Designing a minibinder against RimP

The ribosome maturation factor RimP, here from a Bacteroidia bacterium, poses a problem of mixed chemistry. Its strands and loops set nonpolar side chains among charged ones and exposed backbone groups. A binder, in this case a helical protein of 86 residues, has to cover the greasy patches without leaving polar groups stripped of water and unpaired.

Target sequence: MLTESEVKALVETWLAGYTADADFFVERVEVAGDAVRVYIDRDAGIGLEECATVSRGLSAMLESEGVDAELEVSSPGLSEPIEHPRIFRKRLGSGVELLLTNRQKVRGVLQGYDGQQVEVLVMVKERPEGKKRSRLVERLEAYPLEEIRSVRVSFDK

Starting binder: SRRQRRYRFAWRFLLQLSEEEEIDLDDDDGLTYESPQFRRRVAEFERLLRKRYPGMSDEEVRAVAIVAVELLVIAHERERRRRRRR

A model of the two together, with the target as the first chain:
């Protein structure tokens, strides 16, 4: 009988092969008991038919491995939990809003991601030394991935 | 996307205004999304956009102006939070 970690690895391996040349990516895989939940996304959006196609393929693979799973494949909403940081590479150069674990929001331009930290270019008001007037400047700020609760692309209000 | 391009354009525009001293950043005066100053700043930025980019449509001028003022609000809010921490 495979463990939850082993099932998750099988699912992730199958998904990696399925999406090798993909215009969509896997956001998250959750395994708890016999429940397997997969979240996929694409810039143009993922429809119910695409989710159903992925579900059929995964179900067939899991059956061939002897895994009896309650499988669900879906697409995430507007705010996306951070489990697979591919979204940061996909969104480089975009305007983003980060919601931090301390509930603060950071708005700026996504500049980089090194596997541990997300770099965001922010616009700040400062008063240069020796000057009477404030000005706007860009400042590069880095946020550890574990301090980021969710990401929203675009500056929406 | 159009939304992302507009955001980046507004970002650069606002930085240019600041660099050229065409806006008074010390005149924060309670600028928020819900304040009367918001509408006045949008109108001001619309005028500046029309002057700099005479071929830009009225719809895009307004959309860019709104985003630029929103970025300004964020910059002011960030400074207000910084002042309160000390």
């Amino acid at each position: 009988m495979l463990t939850e970690s082993e099932v998750k690895a099988l699912v992730e391996t199958w998904l990696a092969g399925y999406t090798a040349d993909a215009d969509f990516f896997v956001e998250r895989v959750e395994v708890a008991g016999d429940a397997v939940r997969v979240y996929i996304d694409r810039d143009a959006g993922i429809g119910l038919e695409e989710c159903a196609t992925v579900s059929r393929g995964l179900s067939a693979m899991l059956e061939s491995e002897g895994v009896d799973a309650e499988l669900e494949v879906s697409s995430p909403g507007l705010s996306e939990p951070i489990e697979h940081p591919r979204i940061f590479r996909k969104r480089l150069g975009s305007g983003v809003e980060l919601l931090l674990t301390n509930r603060q929001k950071v708005r700026g331009v996504l500049q980089g991601y090194d596997g541990q930290q997300v770099e965001v270019l922010v616009m700040v008001k400062e008063r240069p030394e020796g000057k009477k007037r404030s000005r706007l400047v860009e400042r590069l700020e880095a946020y550890p991935l574990e301090e980021i609760r969710s990401v929203r692309v675009s500056f929406d209000k | 996307s159009r939304r992302q391009r507009r955001y980046r354009f507004a970002w650069r525009f606002l930085l240019q205004l600041s660099e050229e001293e065409e806006i008074d950043l010390d005149d924060d005066d309670g600028l928020t999304y819900e304040s009367p100053q918001f509408r006045r700043r949008v109108a001001e930025f619309e005028r500046l956009l029309r002057k700099r980019y005479p071929g830009m449509s009225d719809e895009e001028v307004r959309a860019v102006a709104i985003v630029a003022v929103e970025l300004l609000v964020i910059a002011h809010e960030r400074e207000r939070r910084r002042r309160r921490r000390r």

All structures and binding effects here are computed predictions, not experimental findings. Each design mutates the working design, meaning the best binder so far, and is compared with it.

Design 1. Should we expect Leu15Ile to boost binding? Prediction: no, expect no real change. In the binder's first helix, Leu15 lies against the target's Met123, Leu136 and Glu138. Isoleucine keeps these neighbors and adds target Val137, so two equally greasy isomers appear to serve equally well. Leucine stays.

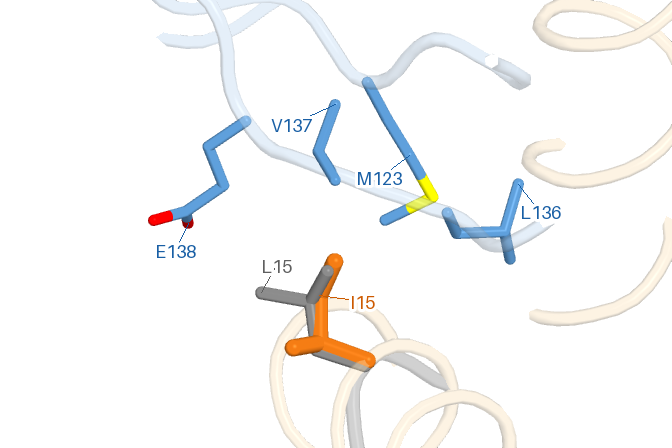
Leu15Ile near target Met123, Leu136, Val137 and Glu138, with the old binder laid onto the new pose, the old side chain gray, the new one orange and target residues blue. In every panel, a dashed line is a polar contact in that particular model; the text counts only contacts that most of the models share.

Design 2. Imagine a binder that differs from the working design only by Arg3Glu + Tyr7Phe + Ile74Leu. How does its affinity compare? Prediction: it is higher. In the first helix, Glu3 trades arginine's contact with target Ser154 for Phe155 and Asp156, hydrogen bonding to the latter's backbone despite their like charges. Phe7 gives up tyrosine's hydrogen bond to the target's Gly108 backbone and lies across Gly95, Arg107 and Gly108. In the third helix, Leu74 reaches target Lys105 as well as Arg107, while binder Glu70 gains a salt bridge to Arg107. Closer nonpolar packing may help, but the credit cannot be divided. All three mutations enter the working design.

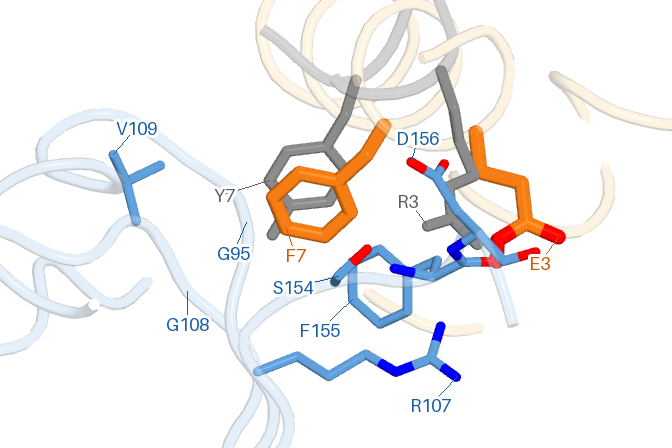
Tyr7Phe and Arg3Glu, with target Gly95, Arg107, Gly108, Ser154, Phe155 and Asp156.

Design 3. Does the Asp24Asn variant show enhanced affinity? Prediction: no, it is comparable. Asp24, in a binder loop, only grazes target Arg133. Asparagine makes fuller contact but has no charge to attract the arginine, and neither seems to matter much. Asp24 remains.

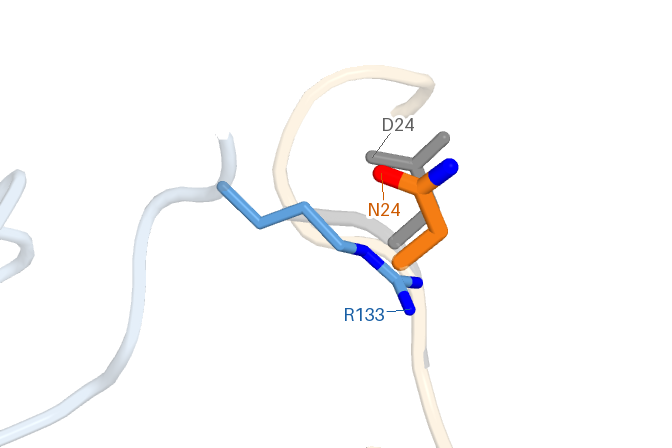
Asp24Asn beside target Arg133.

Design 4. What happens to binding on introducing Glu3Phe + Arg8Thr + Ala75Gln? Prediction: it stays put. Phe3 covers target Ser154, Phe155 and Asp156 but loses the backbone hydrogen bond. Arg8 only brushes target Gly93, and the shorter threonine finds no lasting partner. Gln75 reaches target Val124 and Lys125, while binder Leu25 and His76 lose interactions with that lysine. Gains and losses may cancel, and the set is left behind.

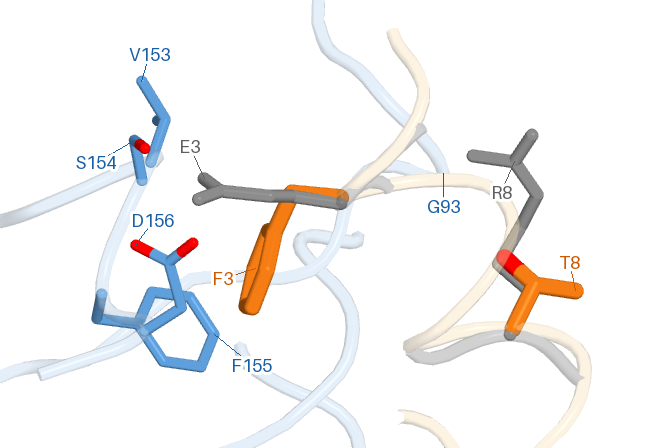
Glu3Phe and Arg8Thr, with target Gly93, Ser154, Phe155 and Asp156.

Design 5. Should we expect Trp11Glu + Asp24Tyr + Leu25Ala to boost binding? Prediction: no, expect a decline. Trp11, in the first helix, spreads over the target's Gly108, Val109, Leu121, Val122 and Met123 and hydrogen bonds to Glu138. Glutamate abandons that patch and puts a negative charge near Glu138. In the loop, Tyr24 meets target Arg133 and Ala25 keeps leucine's neighbors, though binder Asp26 swaps its salt bridge from target Arg127 to Arg133. The missing ring is the likeliest cause, but it is not tested alone. The working design stands.

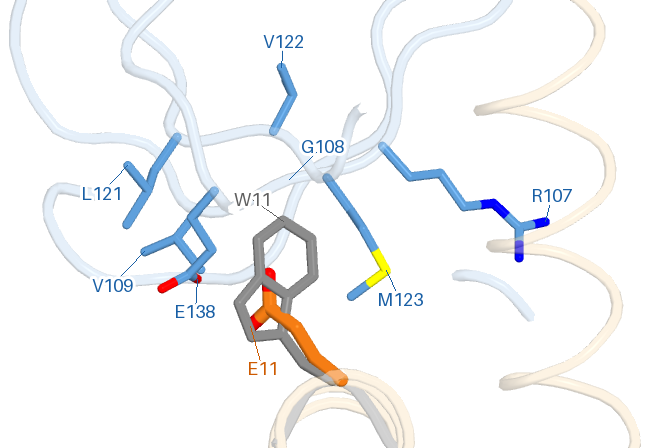
Trp11Glu, with target Gly108, Val109, Leu121, Val122, Met123 and Glu138.

Design 6. Suppose the only difference is Asp29Arg. How does affinity compare? Prediction: it is roughly unchanged. The binder's loop residue Asp29 forms a salt bridge with target Lys125, whereas arginine makes no stable contact. The bridge seems dispensable, perhaps because binder Glu79 also pairs with that lysine. Asp29 is kept.

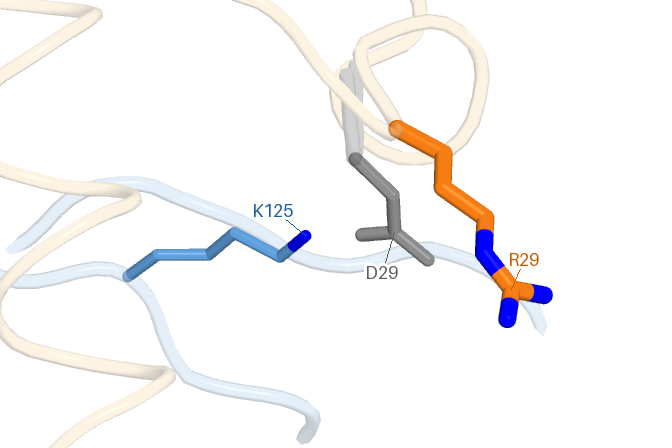
Asp29Arg and target Lys125.

Design 7. Does Leu15Ala enhance affinity? Prediction: no, affinity is comparable. Alanine withdraws from target Leu136 and Glu138 and scarcely reaches Met123. That so much contact can go without a clear penalty suggests that position 15 contributes little. The working design is unchanged.

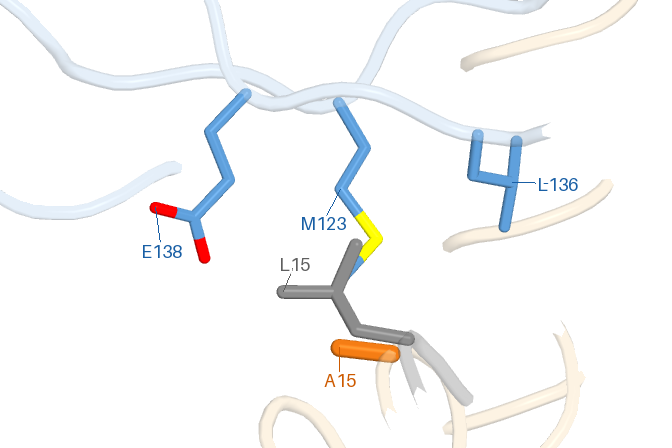
Leu15Ala, with target Met123, Leu136 and Glu138.

Design 8. If Leu15Tyr + Leu74Met + Glu79Asp goes in, what happens to binding? Prediction: it holds steady. Of leucine's target neighbors, Tyr15 keeps only Glu138. Met74 retains target Arg107 but lets go of Lys105, and Asp79, though shorter than glutamate, preserves the salt bridge from the third helix to target Lys125. The third-helix swaps conserve nonpolar character and charge, which may explain the tolerance. None is adopted.

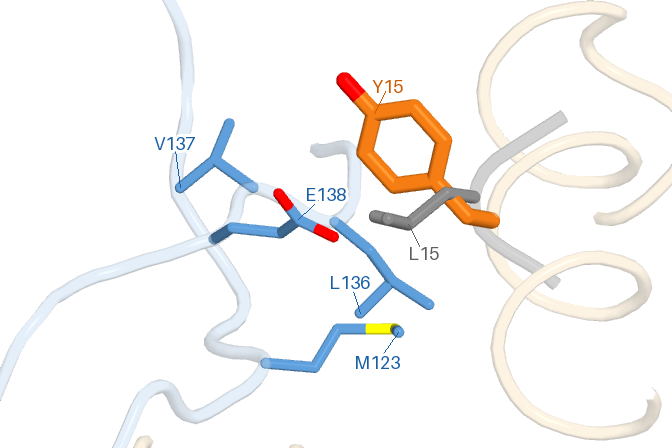
Leu15Tyr near target Met123, Leu136, Val137 and Glu138.

Design 9. Is a boost likely from Glu3Tyr + Leu15Met + Ala75Asp? Prediction: no, expect about the same binding. Tyr3 stays against target Phe155 and Asp156 without the hydrogen bond, and flexible Met15 adds target Val137 to leucine's contacts. Asp75 touches target Val124 and hydrogen bonds to the Lys125 backbone, but binder His76 loses its packing against that lysine. The contacts shift without net benefit, so nothing carries forward.

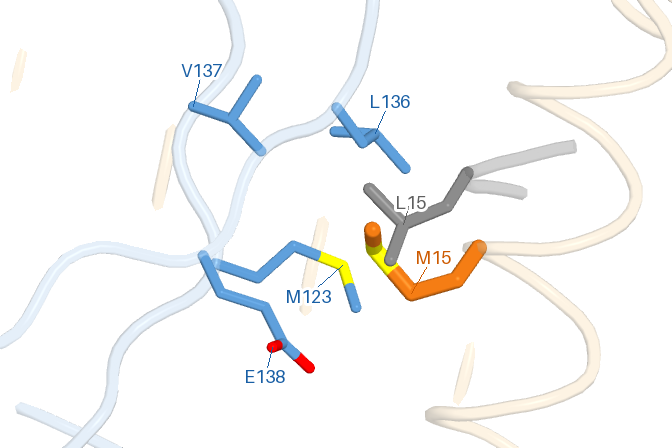
Leu15Met, with target Met123, Leu136, Val137 and Glu138.

Design 10. Picture the working design with Gln4Met + Leu15Tyr + Arg81Thr. How does its affinity compare? Prediction: it is lower. In the first helix, Gln4 hydrogen bonds to the backbone of target Gly95. Methionine still rests on target Ser94 and Gly95 but has no amide to make that bond. Tyr15 loses target Leu136, while Thr81, in the third helix, adds a hydrogen bond to target Gln104. Since Tyr15 is tolerated in design 8, suspicion falls mainly on Met4, although Thr81 is not excluded. The set is dropped.

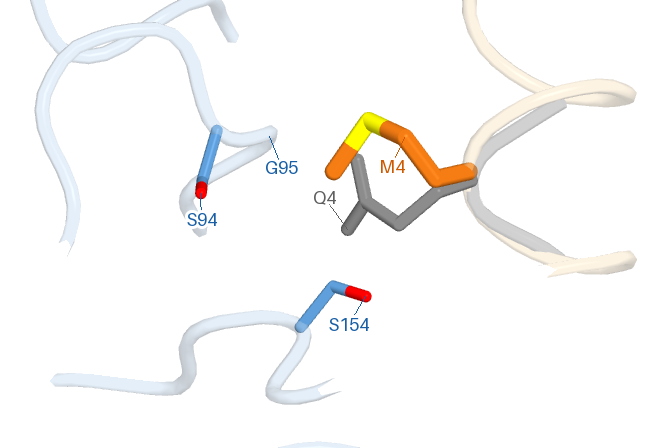
Gln4Met near target Ser94, Gly95 and Ser154, with the old binder laid onto the new pose.

Design 11. Does the Glu3Val variant bind more tightly? Prediction: no, about equally. Valine touches target Asp156 but loses Phe155 and the backbone hydrogen bond. It also removes a like-charge pairing, which may offset those losses. Glu3 stays.

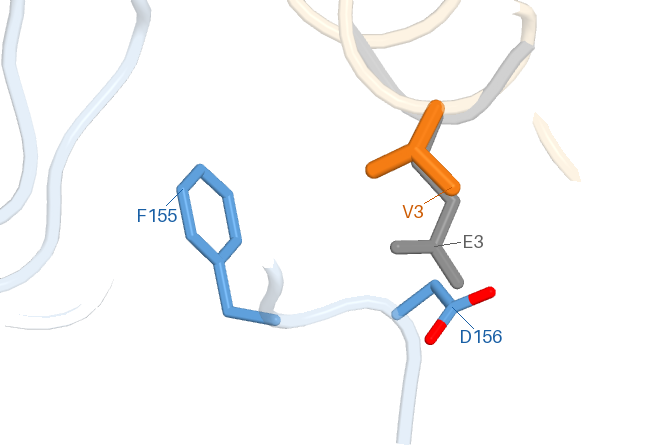
Glu3Val beside target Phe155 and Asp156.

Design 12. What does Leu15Tyr + Leu25Val + Glu70Ser do to binding? Prediction: it leaves binding about level. Tyr15 only skims the target here. Val25 keeps leucine's contacts with target Lys125, Ser134, Arg135 and Leu136, though the backbone hydrogen bond to Lys125 goes. Ser70 gives up the salt bridge to target Arg107, which therefore appears nonessential. The working design is retained.

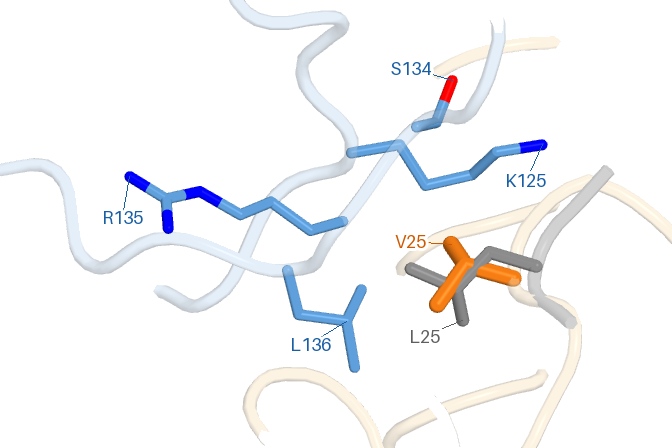
Leu25Val among target Lys125, Ser134, Arg135 and Leu136.

Design 13. Should we expect Glu3Asp to strengthen binding? Prediction: no, expect little change. The shorter acid keeps target Phe155 but loses both the hydrogen bond and the like-charge encounter with Asp156. Aromatic, branched and acidic residues all seem acceptable at this end of the helix. Glu3 remains.

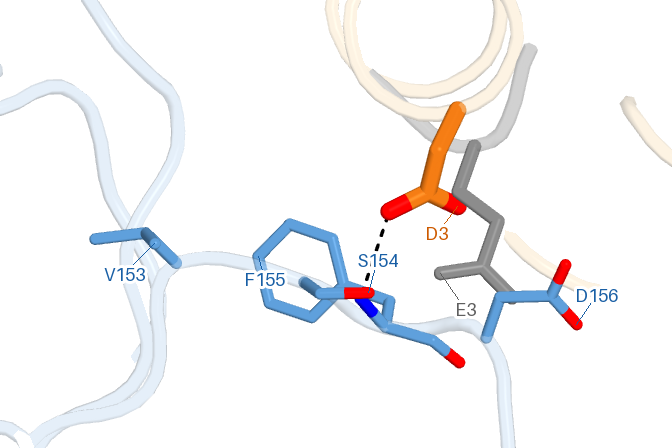
Glu3Asp, with target Val153, Ser154, Phe155 and Asp156.

Design 14. Imagine changing only His76Tyr. How does affinity compare? Prediction: it is much the same. Either ring lies against target Lys125 from the binder's third helix, so the larger one apparently adds little, even with binder Ala75 now touching target Val124. His76 is kept.

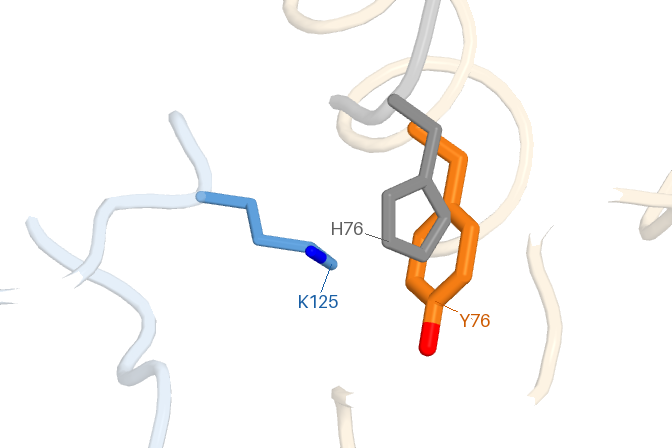
His76Tyr beside target Lys125.

Design 15. Does Arg8Asn + Trp11Lys + Leu74His enhance affinity? Prediction: no, affinity is greatly diminished. Asn8 remains at the fringe of the interface. Lys11 forms a salt bridge with target Glu138 and touches Val109 and Met123, but loses tryptophan's contacts with Gly108, Leu121 and Val122. His74 replaces a nonpolar side chain and hydrogen bonds to the target backbone at Lys105 and Arg107. Read alongside design 5, this suggests that neither charge can replace the broad ring at position 11, though the other mutations may share the cost. All three are discarded.

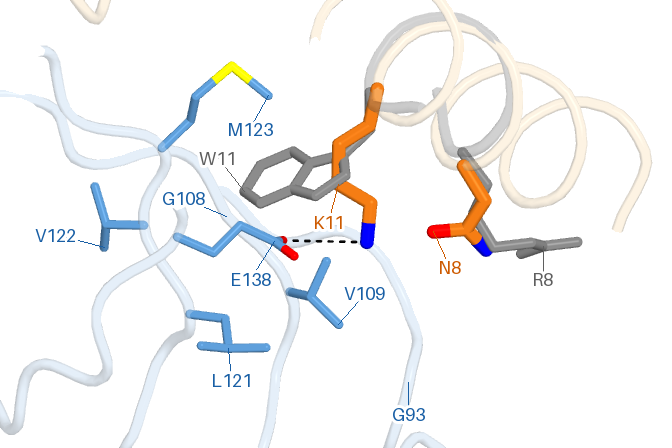
Trp11Lys and Arg8Asn, with target Gly93, Gly108, Val109, Leu121, Met123 and Glu138.

Design 16. What happens to binding with Arg8Phe? Prediction: it increases. Arginine makes only glancing contact with target Gly93, whereas phenylalanine settles against Ser94 and Val109. The ring probably buries nonpolar surface that arginine, threonine and asparagine leave largely uncovered. As the sole mutation it earns the credit, and Phe8 joins the working design.

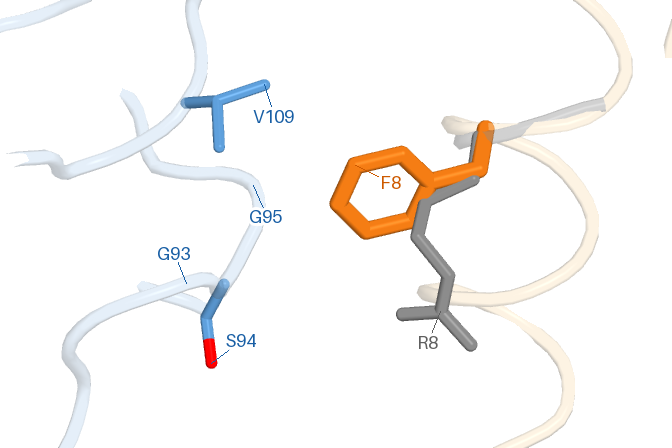
Arg8Phe, with target Gly93, Ser94, Gly95 and Val109.

Design 17. Should we expect Gln4Leu + Glu21Asn + Glu70Lys to boost binding? Prediction: no, expect a steep decline. Gln4 now hydrogen bonds to the target backbone at Gly95 and Val153. Leucine cannot do so and hardly meets the surface. In the loop, Asn21 forfeits a salt bridge to target Arg133, and Lys70 replaces the acidic partner of target Arg107 with a like charge. Design 12 tolerates losing that last bridge, so the Gln4 bonds, the Glu21 bridge or the charge reversal are likelier causes. The set is rejected.

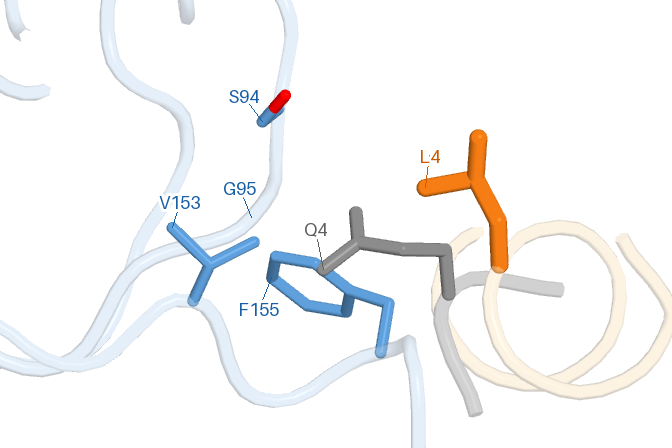
Gln4Leu, with target Ser94, Gly95, Val153 and Phe155.

The best binder overall is design 16, carrying Arg3Glu + Tyr7Phe + Arg8Phe + Ile74Leu. It is predicted to bind far better than the starting binder, and its interface is modelled with confidence.

Final binder: SREQRRFFFAWRFLLQLSEEEEIDLDDDDGLTYESPQFRRRVAEFERLLRKRYPGMSDEEVRAVAIVAVELLVLAHERERRRRRRR

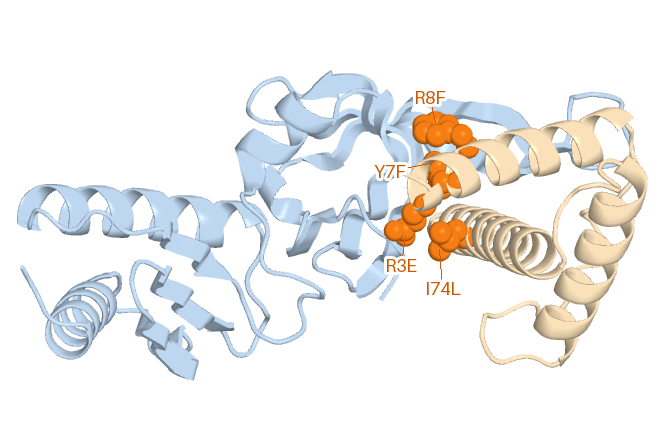
The whole final complex, with the target pale blue, the binder pale orange and side chains that differ from the start as orange spheres.

For this target, the predictions favor an aromatic face on the binder's first helix: Phe7 over target Gly95 and Gly108, Phe8 against Ser94 and Val109, and Trp11 across the patch around Met123. Beside these rings, they favor Gln4, whose amide satisfies exposed target backbone. Only Phe8 is shown to help on its own; the case for the others rests on combined mutations.

Around this core, the favored binder presents acids to the target's arginines, with Glu21 at Arg133, Asp26 at Arg127 and Glu70 at Arg107, and sets nonpolar Leu74 against target Lys105 and Arg107. Binder positions 3 and 15 accept varied side chains, and the single swaps at 24, 29 and 76 make little predicted difference. The predictions argue against a charged residue at 11 or a nonpolar one at 4 and, more tentatively, against removing the acid at 21 or placing a positive charge at 70.